The site on this COX assembly mitochondrial protein from Coccoidea mixes greasy and charged chemistry. Methionine, isoleucine, leucine and tyrosine side chains lie among lysines, arginines and glutamates, so a binder has to cover nonpolar surface without stranding nearby charges. Nothing here was measured: the structures and all effects on binding are computed.

Target sequence: MSENSNEKPKKSRYGPHGVGNPDDLSLRKMELNILIPQYRREIVKNEKCPKEIDEYQNCVLEHGLFKASISCRSEKVALHNCLEFWNDDEELFLRAKKRYLEERSEYRRTGVSKDNREIVEQYLEDKKKEQEQNNQLS

Starting 82-residue minibinder: DEEDDEELEELIEEFPAELFKILEKALKSGSKLSSSSVFYAMNFAFMAFVDRIDDEQEEKVLSSGFVDLFNKFYDFILFLPN

Modelled complex:
């Protein structure tokens, strides 16, 4: 390893869509320290802290998103504590890493994020329903 | 170096606006756009950002306030209903 590892071009020119090699398993510091931990947090939300998530989200639905920071503080603290408890779990980190790499590989292979497409589709459906509700005032 | 710093600063300034657009769409959709969907949209946007910077630029981003701002966006999406 006598070559300088920083000599690679800084823009993504690899892979079929120019967003990286789908078969590359290497990870940048930001992926290891930010993205993969967020994938772990998503797993924790669904598997380890579902009660805390449910109670917080129900409180938010009752009081509204912006008032929730005041009205749902205890629920938010309970959720935060539960998420933080699992924040360093190595088994969940390895599961998150595998899931992240699989989704990154698929994105690099296709050039399009499925979740980004799904968000656009949901946004358009919501706008359609808002327009229909406004037109059907009774 | 200076050109690289200006390019990176522009990316750091523009990326939060993109995240705000995602969050705005989630807020306007109410109960239909889940926190999980916003989570994935933000992660793929951030993954694309990371892929556009080199190792030296990455160290500058890690030492800046950008990472803390990005993590605050993740905390905010926990307030969105499923």
């Amino acid at each position: 390893m006598s070559e300088n590892s920083n000599e690679k071009p800084k823009k993504s020119r690899y892979g079929p869509h120019g967003v990286g090699n789908p078969d590359d398993l290497s990870l940048r510091k930001m992926e290891l320290n930010i993205l993969i931990p967020q994938y772990r947090r998503e797993i924790v939300k669904n598997e380890k802290c579902p009660k805390e998530i449910d109670e917080y989200q129900n409180c938010v639905l009752e009081h509204g998103l912006f008032k929730a920071s005041i009205s749902c503080r205890s629920e938010k603290v309970a959720l935060h504590n539960c998420l933080e408890f699992w924040n360093d779990d190595e088994e969940l980190f390895l599961r998150a890493k595998k899931r992240y790499l699989e989704e990154r590989s698929e994105y690099r292979r296709t050039g399009v994020s499925k979740d980004n497409r799904e968000i656009v589709e949901q946004y358009l459906e919501d706008k359609k329903k808002e327009q229909e509700q406004n037109n059907q005032l009774s | 170096d200076e050109e690289d710093d200006e390019e990176l600063e522009e990316l750091i300034e523009e990326f939060p606006a993109e995240l705000f657009k995602i969050l705005e769409k989630a807020l306007k959709s109410g109960s239909k756009l889940s926190s999980s969907s916003v989570f994935y949209a933000m992660n793929f946007a951030f993954m694309a950002f990371v892929d556009r910077i080199d190792d030296e630029q990455e160290e500058k981003v890690l030492s800046s306030g950008f990472v803390d701002l990005f993590n605050k966006f993740y905390d905010f999406i926990l307030f969105l209903p499923n």

Each mutant is built on, and compared with, the current lead, which is the best design so far. Mutated positions are always the binder's.

## Mutant 1

For F to Q at position 44, G to P at 65 and L to F at 78, the model expects binding to rise. L78 met only target R41, whereas the phenylalanine also reaches target K45, I53 and L83 and makes a backbone hydrogen bond to K45. Q44 gives up target E103, keeps Y107 and hydrogen-bonds to S113. Position 65 has no lasting contact either way. Better filling around F78 is a plausible cause, though no mutation is isolated. All three enter the current lead.

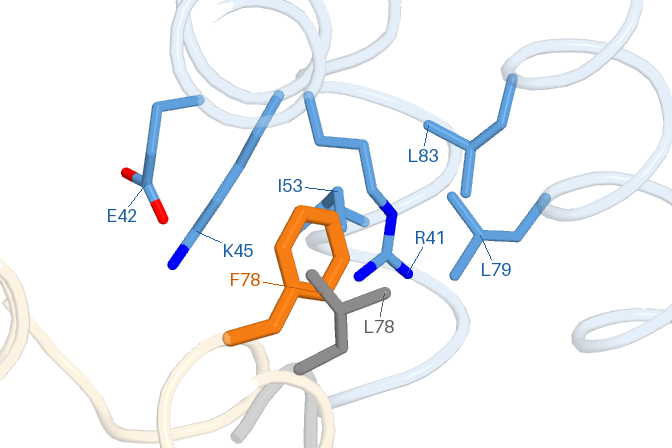
L to F at 78 beside target R41, K45, I53 and L83, with the old side chain gray, the new one orange and target residues blue. Dashes in these pictures mark polar contacts in a single prediction; the text counts only contacts that most of the models share.

## Mutant 2

According to the prediction, M to Q at 47 with F to W at 79 makes the binder worse at holding the target. M47 lies against target Y100, R104 and Y107, and the more polar glutamine loses Y107. W79 trades target Y56 for K76, the binder moves, and its F78 loses target I53. Either lost tyrosine contact could matter. Neither mutation is kept.

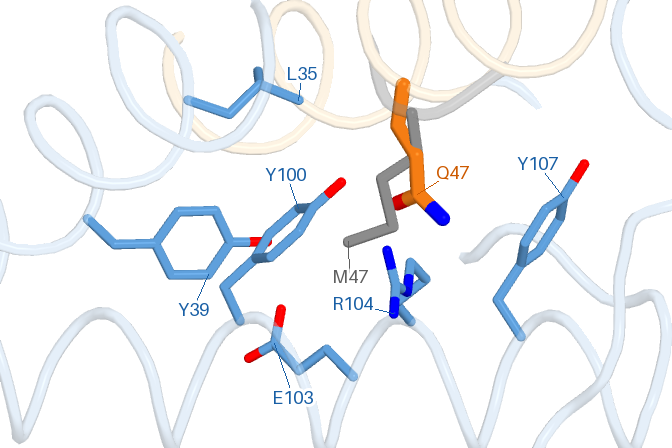
M to Q at 47, with target Y100, R104 and Y107.

## Mutant 3

In silico, F to L at 46 with F to I at 70 should raise affinity for the target. L46 stays on target I34 and L35 but leaves M30, while I70 only grazes the I34 that F70 rested against. Contacts shrink, so they don't explain the gain, although two rings may have crowded this patch. Both mutations join the current lead.

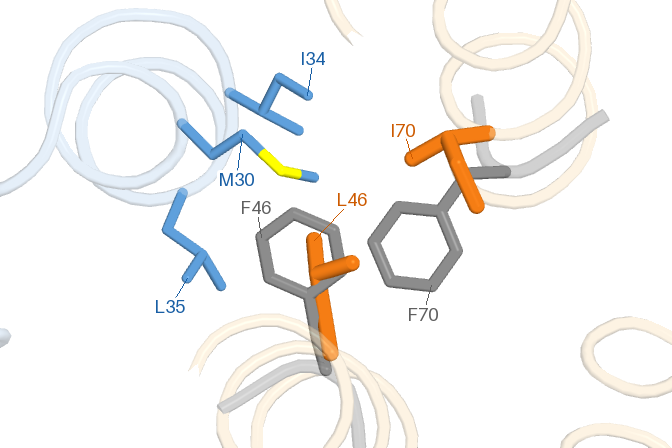
F to L at 46 and F to I at 70, with target M30, I34 and L35.

## Mutant 4

For L to R at 46, D to L at 51 and E to D at 59, the model expects binding to fall sharply. R46 abandons target I34 and L35 to hydrogen-bond with Q38. L51, replacing a loosely engaged aspartate, reaches target R104 and Y107, and D59 keeps the salt bridge to target K29 but less of the packing. The binder repositions, and its F39 loses target Q38 and Y39. Putting a charge on a greasy patch is my main suspect. The current lead stands.

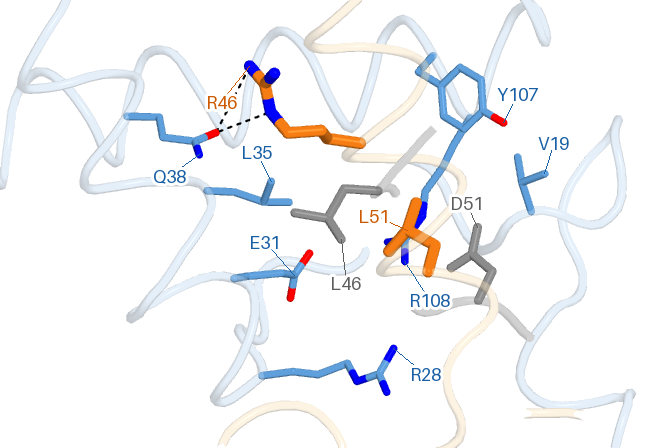
D to L at 51 and L to R at 46, with target R28, L35, Q38 and Y107.

## Mutant 5

According to the prediction, S to A at 35 leaves the binder about as good at holding the target. The serine only brushes target K45 and the alanine has no stable contact, so the hydroxyl seems to contribute little. The current lead keeps serine.

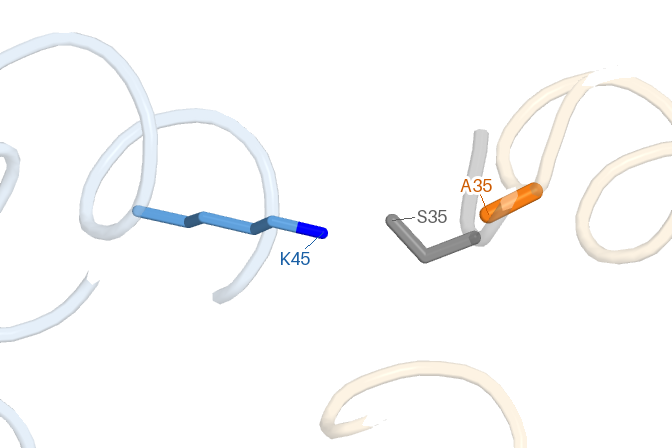
S to A at 35, with target K45.

## Mutant 6

In silico, Y to R at 40 with Q to K at 44 should barely alter affinity. R40 loses the tyrosine's contacts with target Y39 and D115. K44 merely skims target S113, where Q44 hydrogen-bonded to S113 and N116 and leaned on Y107. The binder shifts and its D51 gains a salt bridge to target R108, which may offset those losses. Neither is carried forward.

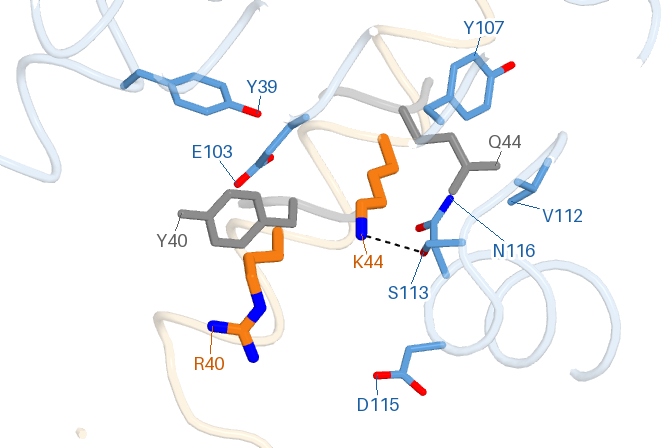
Q to K at 44 and Y to R at 40, with target Y39, Y107, S113, D115 and N116.

## Mutant 7

For K to V at 25, the model expects binding to hold roughly steady. A glancing contact with target I119 gives way to packing against Q122, apparently too peripheral to matter. The lysine stays.

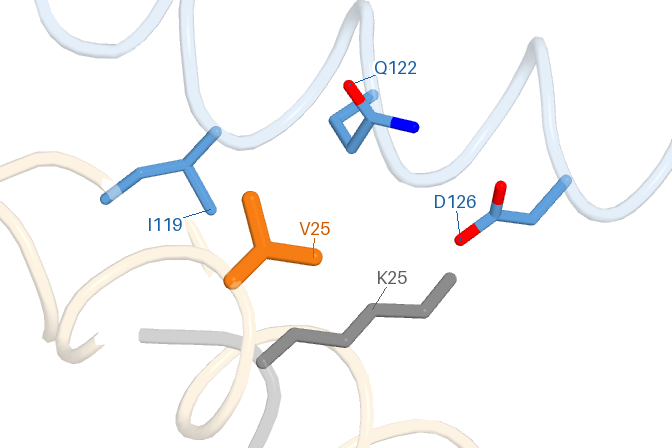
K to V at 25, with target I119, Q122 and D126.

## Mutant 8

According to the prediction, A to S at 26, F to D at 49 and F to T at 79 make the binder far worse at holding the target. Position 26 has no stable contact in either form. D49 loses the phenylalanine's hold on target M30, and T79 keeps target Y56 but not L79. The binder moves, and its V61 also leaves M30. Stripping hydrophobic cover from two separate patches probably accounts for the drop. All three are discarded.

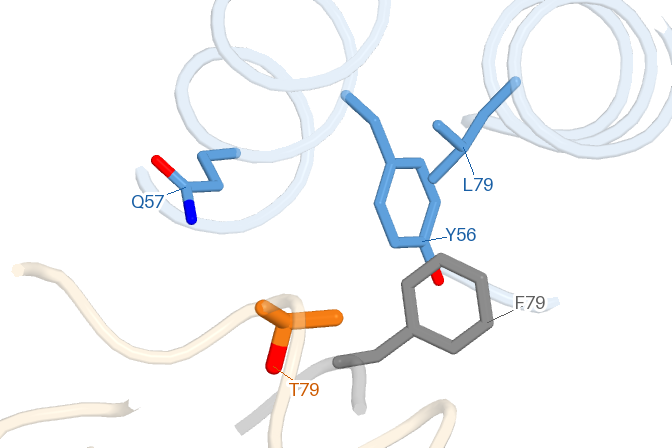
F to T at 79, with target Y56, Q57 and L79.

## Mutant 9

In silico, F to L at 39, L to I at 62 and F to H at 78 should leave affinity about the same. L39 loses target Q38 and Y39 and hardly reaches E42, while I62 retains target K29 and M30. H78 gives up target I53 and L83 but adds hydrogen bonds to Q38 and K45, so polar contacts may be replacing greasy ones. The current lead is unchanged.

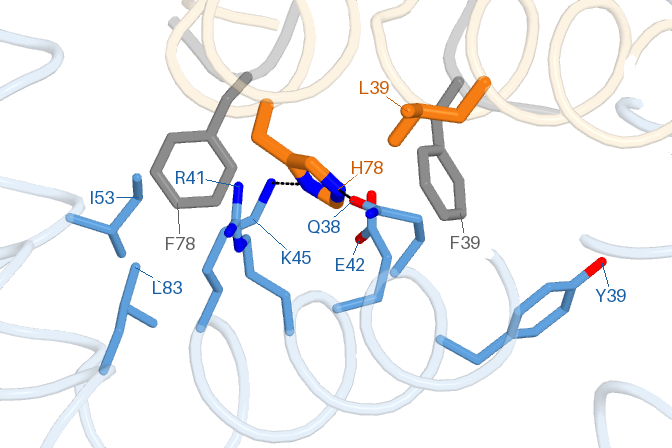
F to H at 78 and F to L at 39, with target Q38, Y39, K45, I53 and L83.

## Mutant 10

For Q to N at 44, L to F at 62 and F to W at 78, the model expects binding to fall. N44 hydrogen-bonds to target S113 and D115 but loses Y107 and N116. F62 trades target M30 for N33. W78 keeps target R41 and K45 but loses I53, L83 and the backbone hydrogen bond. Tryptophan may be too bulky here, though the blame can't be separated. None is kept.

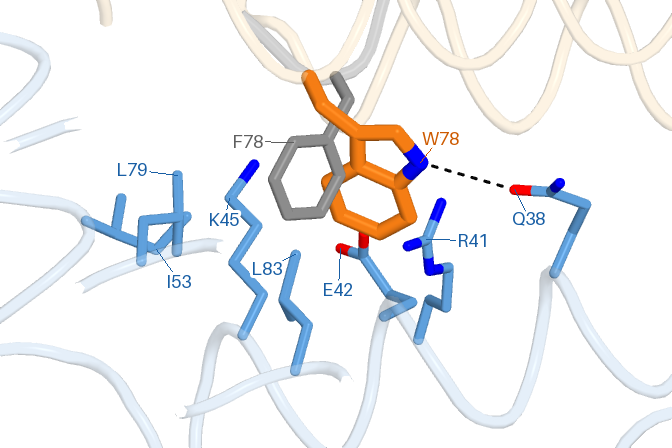
F to W at 78, with target R41, K45, I53 and L83.

## Mutant 11

According to the prediction, V to M at 61 makes the binder neither clearly better nor worse at holding the target. Position 61 loses target M30, as does binder F49, but binder F66 moves onto it, perhaps compensating. Valine stays.

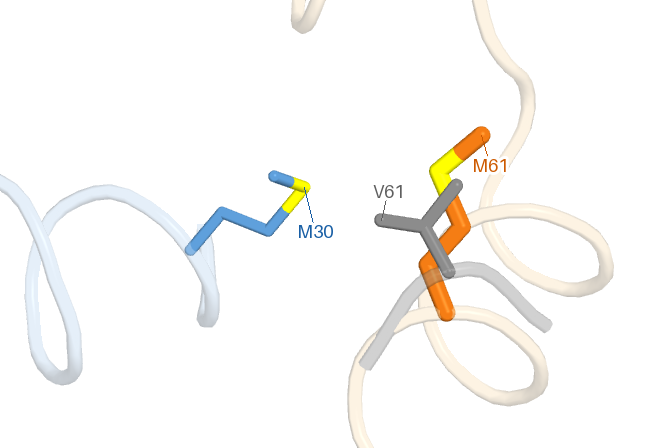
V to M at 61, with target M30.

## Mutant 12

In silico, L to M at 62 should have little effect on affinity. With the binder repositioned, the methionine trades target K29 for N33 and still covers M30, which looks like an even exchange. Leucine stays.

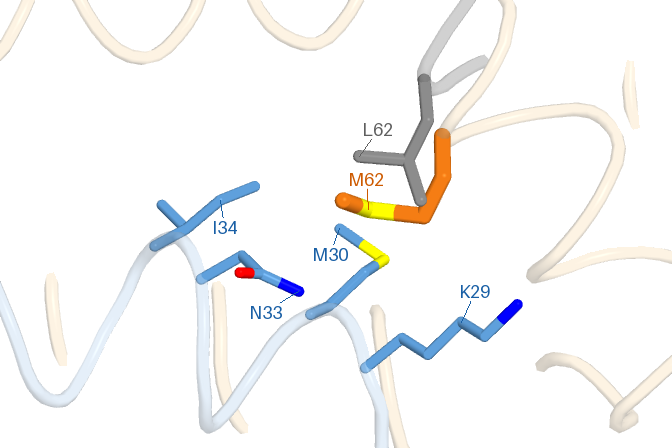
L to M at 62, with target K29, M30 and N33.

## Mutant 13

For K to R at 25, the model expects binding to stay about level. The faint contact with target I119 disappears and the arginine finds no regular partner, again suggesting a peripheral position. It is not adopted.

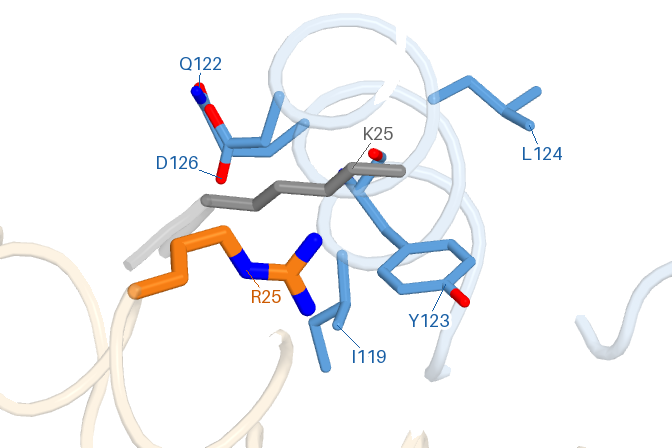
K to R at 25, with target I119, Q122, Y123 and D126.

## Mutant 14

According to the prediction, A to M at 26 with Y to T at 74 makes the binder worse at holding the target. M26 reaches target V120 and Y123, where alanine had no lasting contact, and T74 meets target R41 instead of Q38. The binder settles differently, its F39 losing target Q38 and Y39 and its Q44 losing Y107. New contacts at the edge seem not to repay losses at the centre. The current lead stands.

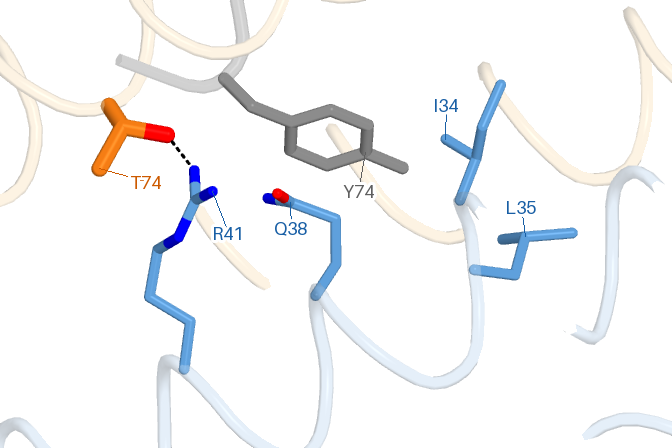
Y to T at 74, with target Q38 and R41.

## Mutant 15

In silico, S to V at 31 with L to N at 62 should leave affinity roughly unchanged. Position 31 stays clear of the target, and N62 has only a light touch on target K29 and M30. The binder shifts and its D51 pairs with target R108, so either that compensates or the leucine matters little. Neither is retained.

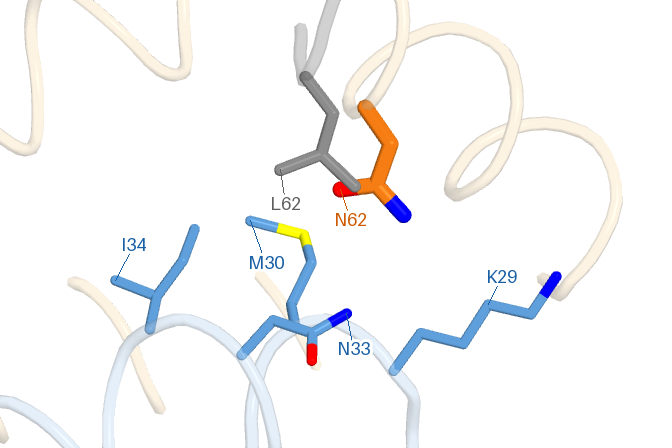
L to N at 62, with target K29 and M30.

## Mutant 16

For N to Y at 71, the model expects binding to rise. The asparagine only grazed target I34 and Q38. Tyrosine rests on I34 and hydrogen-bonds to the backbone of target N33, a likely benefit of pairing a nonpolar ring with a polar tip. Binder V67 leaves I34, and binder D51 gains the salt bridge to target R108. This lone mutation earns the credit and is kept.

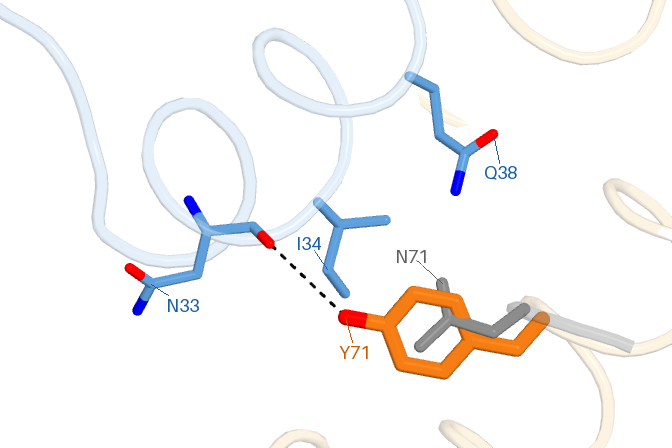
N to Y at 71, with target N33, I34 and Q38.

## What the target wants

The best design is mutant 16, carrying Q44, L46, P65, I70, Y71 and F78. It is predicted to bind far better than the start, with a confidently modelled interface.

Final sequence: DEEDDEELEELIEEFPAELFKILEKALKSGSKLSSSSVFYAMNQALMAFVDRIDDEQEEKVLSSPFVDLIYKFYDFIFFLPN

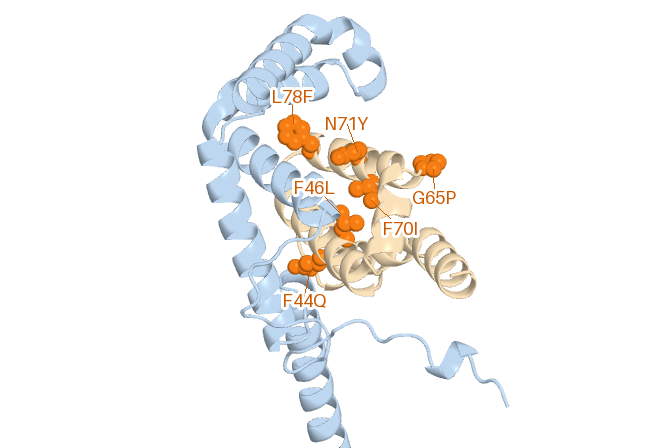
The whole final complex, target pale blue and binder pale orange, with side chains that differ from the start as orange spheres.

The predictions favor nonpolar cover for target M30, I34 and L35, supplied by binder L46, F49, V50 and Y71. Tyrosine at 71 has the cleanest support, since most other preferences come from grouped mutations. Binder M47 suits target Y100, R104 and Y107, while F39 and Y74 flank target Q38. Phenylalanine is favored at 78, against target R41, K45, I53 and L83, and at 79, against target Y56 and L79.

Around these patches, binder acids meet target bases: D55 and E58 with R28, E59 with K29, D75 with R41 and D51 with R108. Binder positions 50, 53 and 54 add backbone hydrogen bonds to target R28. These interactions are modelled but largely untested by mutation.

Binder positions 25, 35, 61 and 62 look tolerant. The predictions argue for avoiding charge at 46 and 49, glutamine at 47, threonine at 74 or 79, and tryptophan at 78 or 79, though each was tried only alongside other mutations.